An arginine on one of the target's strands stands out at this site, held by acidic side chains from both chains of an antibody Fv. The target is an antibiotic biosynthesis monooxygenase from Vibrio. All structures here are computed, and every shift in binding is a prediction rather than a measurement.

Target sequence: MTTLYVTAGLVLSSERPRQEVLAAMRQLTQATLTEPGCVSFEFLAHHADPSRFTLWERWDSEAALDAHYHKAHTRAYLSQGWTRIESLHKHYSLTSPEA

Starting Fv: VH: EVKLLESGGGLVKPGGSLKLSCTASGINIGYLELSWVRQIPEKRLEWVASILRSGKTHYPDSVAGRFTISRDNVRNILYLQMSSLRSEDTALYYCARLNVNNYWGQGTLVTVSS VL: DIVMTQAAFSNPVTLGTSASISCRSTKSILISLGFALLYWYLQKPGQSPQLLIYQFFFLASGVPNRFSSSGSGTDFTLRISRVEAEDVGVYYCAQDQFFPVTFGGGTKLEIK

The predicted pose of the binder on its target:
Amino acid sequence: MTTLYVTAGLVLSSERPRQEVLAAMRQLTQATLTEPGCVSFEFLAHHADPSRFTLWERWDSEAALDAHYHKAHTRAYLSQGWTRIESLHKHYSLTSPEA
Amino acid sequence: EVKLLESGGGLVKPGGSLKLSCTASGINIGYLELSWVRQIPEKRLEWVASILRSGKTHYPDSVAGRFTISRDNVRNILYLQMSSLRSEDTALYYCARLNVNNYWGQGTLVTVSS
Amino acid sequence: DIVMTQAAFSNPVTLGTSASISCRSTKSILISLGFALLYWYLQKPGQSPQLLIYQFFFLASGVPNRFSSSGSGTDFTLRISRVEAEDVGVYYCAQDQFFPVTFGGGTKLEIK
Repeated sequence: MTTLYVTAGLVLSSERPRQEVLAAMRQLTQATLTEPGCVSFEFLAHHADPSRFTLWERWDSEAALDAHYHKAHTRAYLSQGWTRIESLHKHYSLTSPEA
Repeated sequence: EVKLLESGGGLVKPGGSLKLSCTASGINIGYLELSWVRQIPEKRLEWVASILRSGKTHYPDSVAGRFTISRDNVRNILYLQMSSLRSEDTALYYCARLNVNNYWGQGTLVTVSS
Repeated sequence: DIVMTQAAFSNPVTLGTSASISCRSTKSILISLGFALLYWYLQKPGQSPQLLIYQFFFLASGVPNRFSSSGSGTDFTLRISRVEAEDVGVYYCAQDQFFPVTFGGGTKLEIK
């Protein structure tokens, strides 16, 4: 059992006010934290650029991450185009056998 | 009813310059990622510039250093400043939003010929 | 740069039947199983391109649900069930995972 770490670089891409995007991010976070296999899920605002965010995620498995992309709350967030994904990286800890 | 209208195309000699405009209504262009995409008739589409909501810009190598995308958020106009034009830059130029919304203009023709 | 490859023509189809249009990328643009930053556009004769499908899953506003997208790894398919005369045109795939944004060469859908 190898924890999967995910980082995503995000930038605002909606025509809606930033405040509404933040509300959507909080709603996604609340729902995602209830998913089986979600260890952590947190949007972080960039201190120097208010249009940019980093999403830090930990999942029990790649299967849990895959299931996340099929959840209604995830698809609702994505379909609205609140943010653009500029980068996404999957990692294992340096203590993992896969490292 | 969102409308994008390109203008400023025309005939220009190689090495010349041209500035395209895209006038928007029904949206605030300062909130959106917008792009310029060009097409030679019956050929593939080619992305040539994007400007993000933050104002950061991106270009492919084929136009980097020669083309500059910019916007005037007060007048709600997107621009493409083209310089050092080559014959291979001849195309119909669209302004567009590539994601979520179906916002494409009708295009403005740029012809680079001696 | 990621190259998106499409055949120039689909097999001609009879109205009311299904059509499939394929697109291949030179490397994986897959974010997870069944999800990619993949887009489909239709350019009808004499018109600007129009967005059909964005972010692999989502139909643009006004696009009927007889259009769908599938794929894995580097191979992607646009499926059109119950093809109508208004579906004639050139279909482009595109990826926006990595700059530069790249489009496929387009596939012309023809009716028998």

Numbering runs sequentially along each chain. Binder residues are marked VH or VL, and unmarked residues belong to the target. The arginine is Arg84, and its partners are VH Glu33 and VL Asp96.

## Round 1: VL 32, 33 and 57

This round puts arginine in place of VL Ser32, valine in place of VL Leu33 and lysine in place of VL Phe57. The serine lies against Asp66 and Tyr69, the leucine touches Asp66 and hydrogen-bonds to it through its backbone, and the phenylalanine rests on Arg75. The prediction is a large regression from the running best, here the starting Fv. No reliable pose emerges. Lysine beside Arg75 could be repelled, but the changes cannot be judged separately.

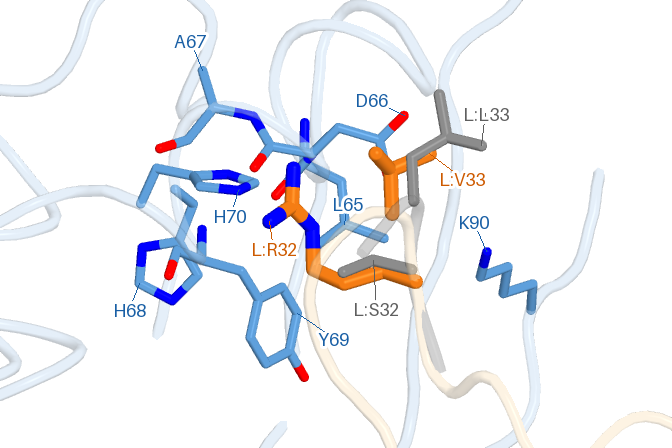
Arginine at VL 32 and valine at VL 33, laid onto the earlier pose near Asp66 and Tyr69, with old side chains gray, new ones orange and target residues blue. In every panel, a dashed line is a polar contact in that particular model; the text follows the consensus of the predictions, so the two can differ.

## Round 2: VL 31

Valine goes in place of VL Ile31, a CDR-L1 residue that contacts Tyr69 and Leu88 while its backbone hydrogen-bonds to Lys90. The valine form is predicted to grip the target less tightly. Its placement is uncertain, but a side chain one carbon shorter may fall short of this hydrophobic patch.

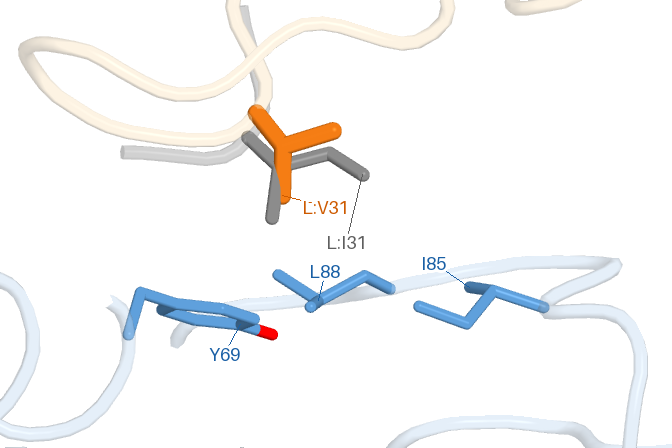
Valine in place of VL Ile31, with Tyr69, Ile85 and Leu88.

## Round 3: VL 32

Arginine in place of VL Ser32, which sits against Asp66 and Tyr69, is now tried alone. The model makes this a far looser binder than the running best, with no dependable pose. Although Asp66 offers an opposite charge, there may be too little room for arginine. This change alone could account for round 1.

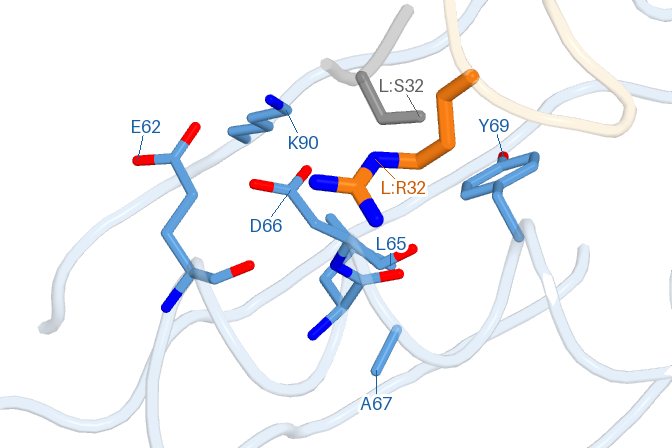
Arginine in place of VL Ser32, overlaid on the earlier pose beside Asp66, Tyr69 and Lys90.

## Round 4: VL 33, 57 and 58

Tyrosines go in place of VL Leu33, VL Phe57 and VL Phe58. The leucine meets Asp66, both rings meet Arg75, and VL Phe58 also covers Leu78 and Ser79. The variant's computed affinity is much lower than that of the running best. Its contacts are unresolved, and either extra bulk or buried hydroxyls might be responsible.

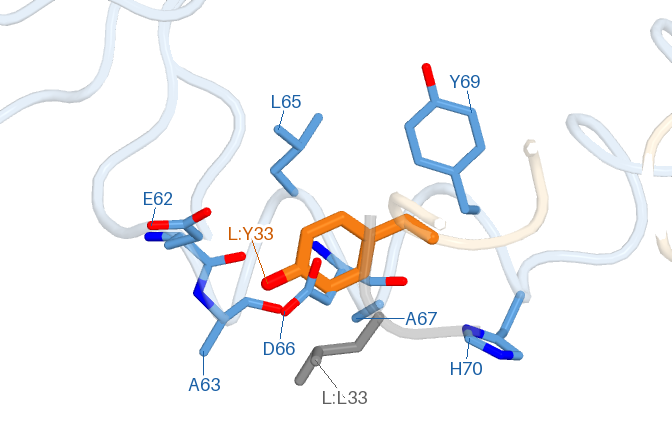
Tyrosine in place of VL Leu33, set on the earlier pose near Glu62, Asp66 and His70.

## Round 5: VL 37

Serine goes in place of VL Leu37, which only grazes Ile85. The change is predicted to hurt binding severely, and the complex cannot be placed with confidence. So faint a contact hardly explains this; the leucine may also support the shape of CDR-L1.

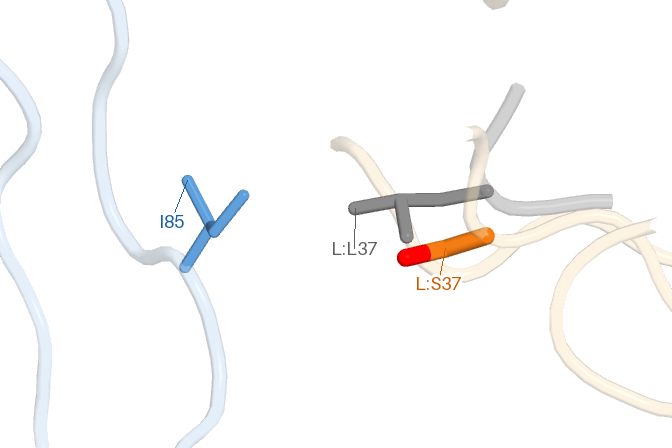
Serine in place of VL Leu37, with Ile85.

## Round 6: VL 57

Tyrosine in place of VL Phe57 adds a hydroxyl to the CDR-L2 ring lying on Arg75. In modelled binding, the variant underperforms the running best. No trustworthy pose shows why, though the hydroxyl may lose contact with water without finding a partner.

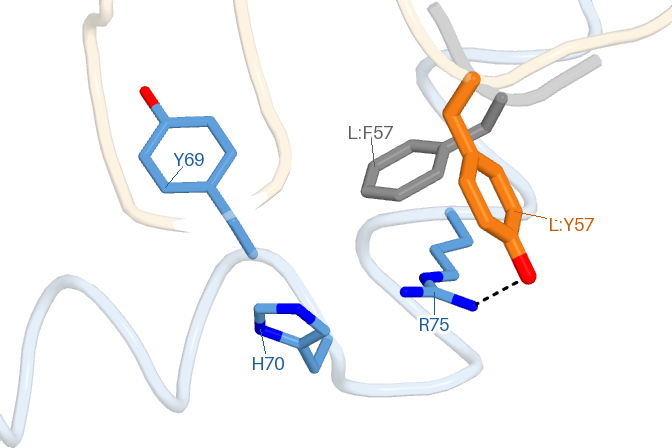
Tyrosine in place of VL Phe57, with Tyr69, His70 and Arg75.

## Round 7: VH 32

Arginine goes in place of VH Leu32, which leans on Glu15 from CDR-H1. The computed result is a steep regression from the running best, leaving the binding geometry undetermined. Shape probably matters more here than the chance of a salt bridge to Glu15.

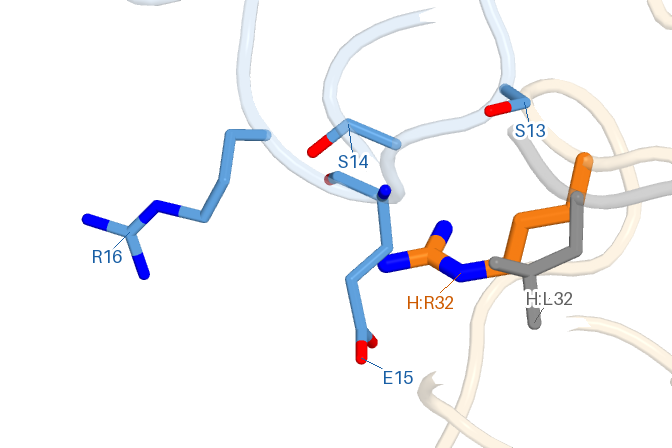
Arginine in place of VH Leu32, superposed on the earlier pose beside the loop from Ser13 to Arg16.

## Round 8: VH 32, VH 53 and VL 58

The changes are tyrosine in place of VH Leu32, valine in place of VH Arg53 and tyrosine in place of VL Phe58. The leucine touches Glu15, the arginine touches Leu12 and hydrogen-bonds to the backbone of Ser14 and Arg16, and the phenylalanine spans Arg75, Leu78 and Ser79. This form is expected to grip far less tightly, and it yields no credible pose. Valine cannot supply the arginine's hydrogen bonds, though either tyrosine may share the blame.

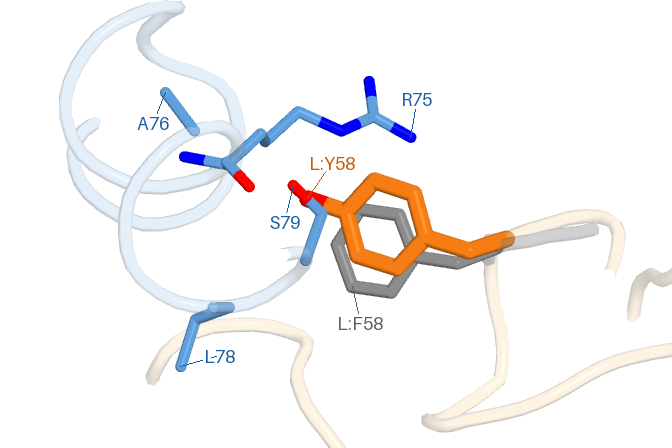
Tyrosine in place of VL Phe58, laid onto the earlier pose by Arg75, Leu78 and Ser79.

## Round 9: VL 58

Proline goes in place of VL Phe58, the ring over Arg75, Leu78 and Ser79. By prediction, it makes the Fv a much looser binder than the running best. The pose is unsettled, but proline offers little surface to this helix and may distort CDR-L2.

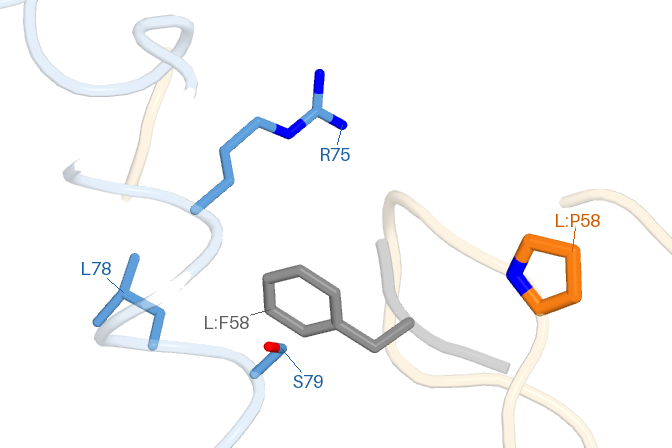
Proline in place of VL Phe58, overlaid on the earlier pose with Arg75, Leu78 and Ser79.

## Round 10: VH 31, VL 32 and VL 54

This round has glutamine in place of VH Tyr31, glycine in place of VL Ser32 and phenylalanine in place of VL Tyr54. The original residues touch Glu15, the Asp66–Tyr69 pair and Ser79, respectively, and VL Tyr54 also hydrogen-bonds to the Ser79 backbone. Predicted affinity is far lower than for the running best. No firm pose is found; the missing hydroxyls or a more flexible CDR-L1 could contribute, but no change is isolated.

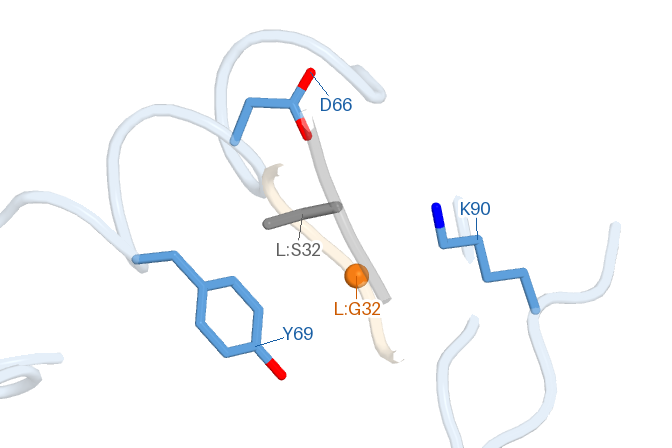
Glycine in place of VL Ser32, set on the earlier pose near Asp66, Tyr69 and Lys90.

## Round 11: VH 53, VH 97 and VL 55

Lysine goes in place of VH Arg53, tyrosine in place of VH Arg97 and methionine in place of VL Gln55. The arginines hydrogen-bond to the target's backbone, the first at Ser14 and Arg16 and the second at Ser13, while the glutamine brushes Leu78. Together the changes are computed to hurt binding badly, leaving no clear pose. Arginine's broad array of donors may be hard to replace along this loop, although the effects remain entangled.

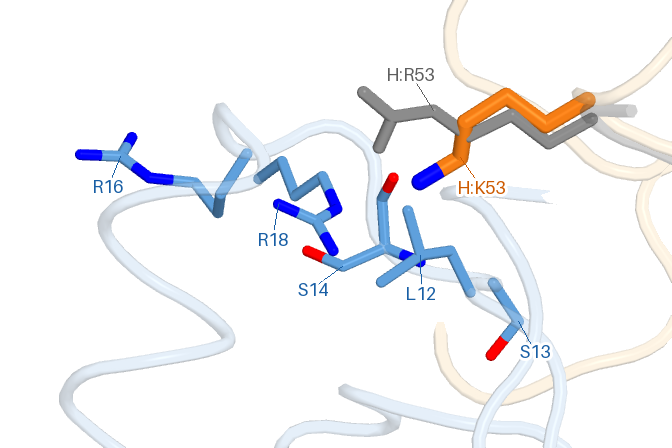
Lysine in place of VH Arg53, superposed on the earlier pose by Leu12, Ser14 and Arg16.

## Round 12: VL 54

Tryptophan goes in place of VL Tyr54, a framework residue that touches Ser79 and hydrogen-bonds to its backbone. The variant's predicted binding falls below that of the running best. Its contacts are uncertain, but an indole is bulkier and is unlikely to put a donor where the hydroxyl was.

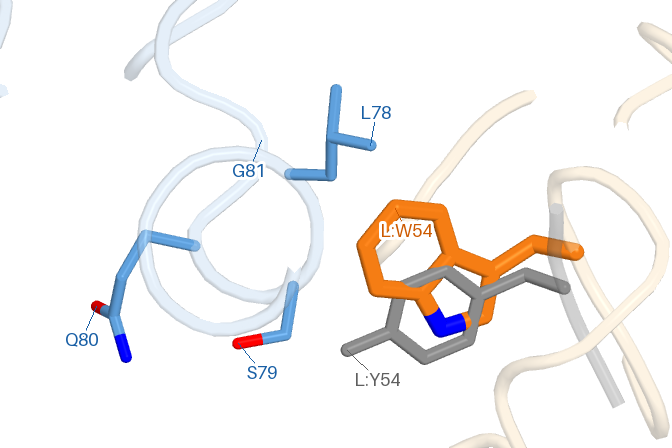
Tryptophan in place of VL Tyr54, with Leu78, Ser79, Gln80 and Gly81.

## Round 13: VH 32

Isoleucine goes in place of VH Leu32, next to Glu15. The model records a regression from the running best and settles on no reliable pose. Since size and hydrophobicity are preserved, the position seems sensitive to shape, in keeping with the arginine result.

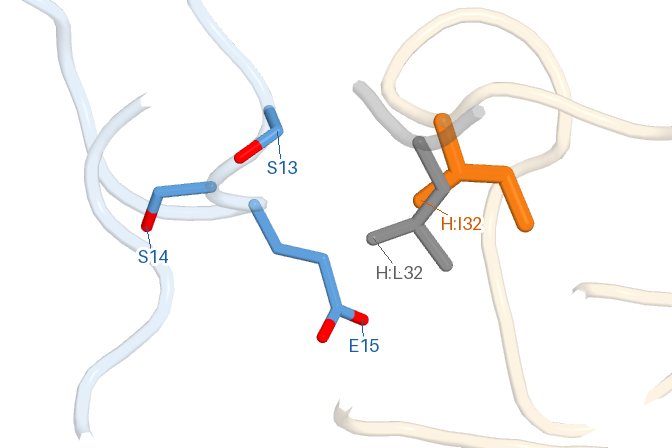
Isoleucine in place of VH Leu32, with Ser13, Ser14 and Glu15.

## Round 14: VL 34

Serine goes in place of VL Gly34, which has no consistent contact with the target. The serine form is predicted to grip more tightly and becomes the running best. Its hydroxyl hydrogen-bonds to Asp66 and His70, and its backbone also bonds to Asp66. A small polar group seems to fill an unused space on this helix, outweighing the loss of the bond from VH Arg97 to Ser13.

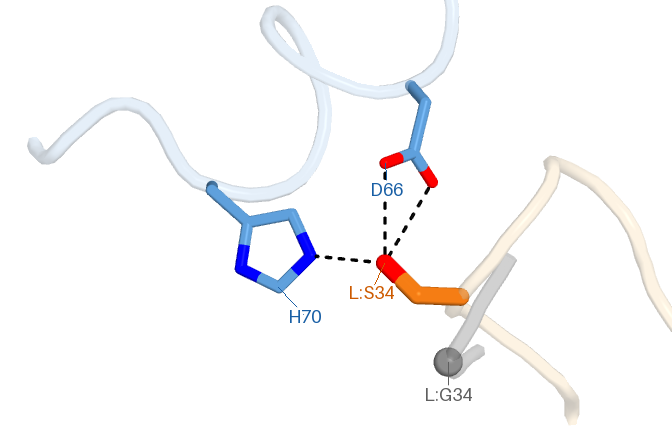
Serine in place of VL Gly34, with Asp66 and His70.

## Round 15: VL 35

Arginine goes in place of VL Phe35, which lies against Tyr69 and Leu78. This is expected to make a far looser binder than the running best. No convincing pose results, plausibly because a charge now occupies a hydrophobic patch suited to a ring.

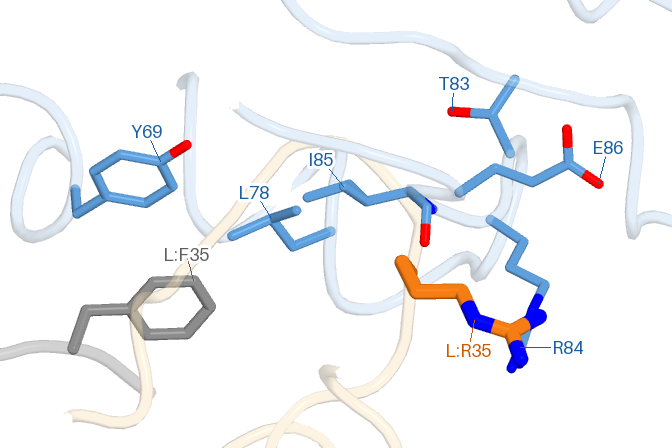
Arginine in place of VL Phe35, laid onto the earlier pose among Tyr69, Leu78 and Ile85.

## Round 16: VL 33

Proline goes in place of VL Leu33, which now touches Glu62 and Asp66 and keeps its backbone hydrogen bond to Asp66. Computed affinity is higher, and the variant takes over as the running best. Proline preserves the packing but cannot donate that bond, so it may help by stiffening CDR-L1. Across the interface, VH Ile27 and VH Asn28 engage Glu15 and VH Tyr31 gains a backbone bond to Ser14, while VH Arg53 lets go of Arg16.

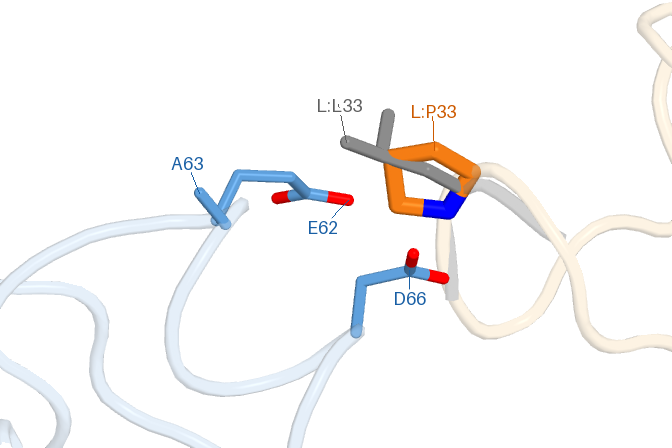
Proline in place of VL Leu33, with Glu62, Ala63 and Asp66.

## Round 17: VH 31, 52 and 101

The changes are lysine in place of VH Tyr31, glutamate in place of VH Leu52 and lysine in place of VH Asn101. The tyrosine contacts Ser14 and Glu15, the leucine touches Val11 and Glu86, and the asparagine has no lasting partner. The combination is predicted to help binding and is carried forward.

VH Glu52 still touches Val11 and forms salt bridges with Arg52 and Arg84, despite the like charge of nearby Glu86. VH Lys31 rests on Glu15, and VH Lys101 hydrogen-bonds to Gln80. VH Asn99 gains bonds to Ser13 and the Gly81 backbone, and VH Arg53 recovers Arg16, while several CDR-H1 contacts with Ser14 and Glu15 lapse. Better charge pairing is a plausible cause, but no single change can be credited.

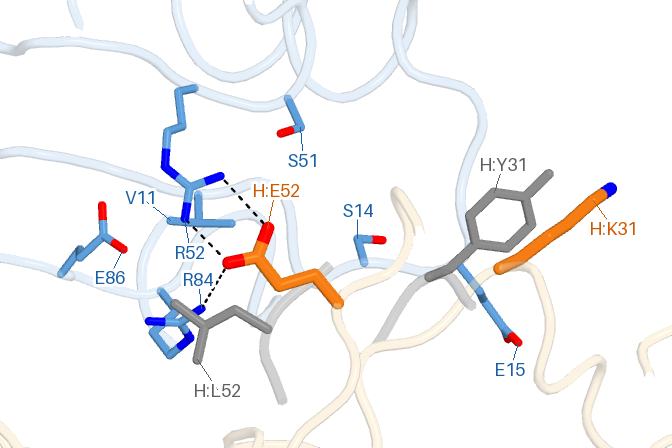
Glutamate in place of VH Leu52 and lysine in place of VH Tyr31, with Val11, Glu15, Arg52, Arg84 and Glu86.

## Round 18: VH 58

Arginine goes in place of VH His58, which is in marginal contact with Arg52 and Glu86. The variant's modelled binding roughly parallels the running best, and the change is not kept. The arginine lies near the like charge of Arg84 and appears to gain no useful partner.

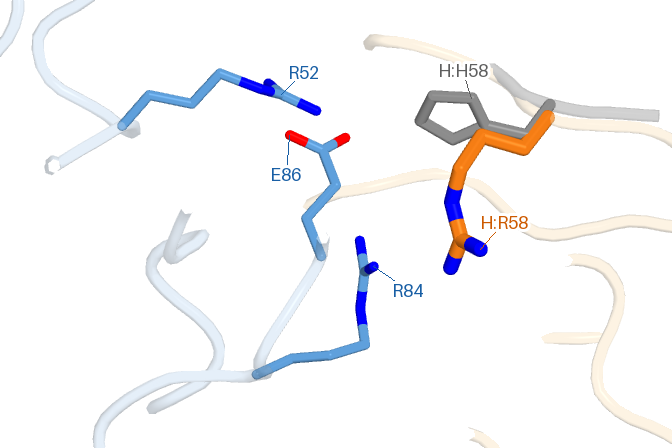
Arginine in place of VH His58, with Arg52, Arg84 and Glu86.

## The resulting design

The best design overall is that of round 17, carrying VL Pro33 and VL Ser34 with VH Lys31, VH Glu52 and VH Lys101. It is predicted to bind far better than the starting Fv, and its interface is modelled with confidence.

Final Fv: VH: EVKLLESGGGLVKPGGSLKLSCTASGINIGKLELSWVRQIPEKRLEWVASIERSGKTHYPDSVAGRFTISRDNVRNILYLQMSSLRSEDTALYYCARLNVKNYWGQGTLVTVSS VL: DIVMTQAAFSNPVTLGTSASISCRSTKSILISPSFALLYWYLQKPGQSPQLLIYQFFFLASGVPNRFSSSGSGTDFTLRISRVEAEDVGVYYCAQDQFFPVTFGGGTKLEIK

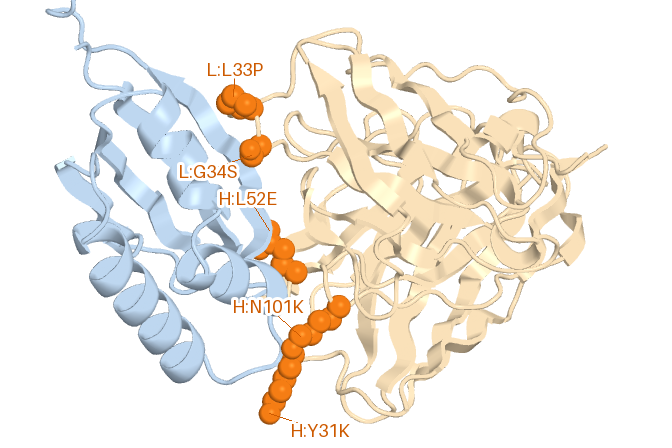
The whole final complex, with the target pale blue, the binder pale orange and side chains that differ from the start as orange spheres.

Along the helix bearing Asp66, Tyr69 and His70, the predictions favor a compact CDR-L1, with serines at VL 32 and 34 as hydrogen-bond partners and proline between them. The hydrophobic surface formed by Tyr69, Leu78, Ile85 and Leu88, together with neighboring Arg75, suits nonpolar side chains: VL Ile31, VL Leu37 and phenylalanines at VL 35, 57 and 58, with tyrosine kept at VL 54.

The favored design meets Arg52 and Arg84 with glutamates at VH 33 and 52, and the loop from Ser13 to Arg16 with arginines at VH 53 and 97 and leucine at VH 32. It also has lysines facing Glu15 and Gln80, although these and VH Glu52 are supported only as a group.

The predictions argue against arginine at VL 32, VL 35 or VH 32, even where an acidic residue is close, and against shrinking the hydrophobic contacts. Even conservative changes at VL 31, 54 and 57 or VH 32 are disfavored, which suggests that these positions need a close match in shape as well as chemistry.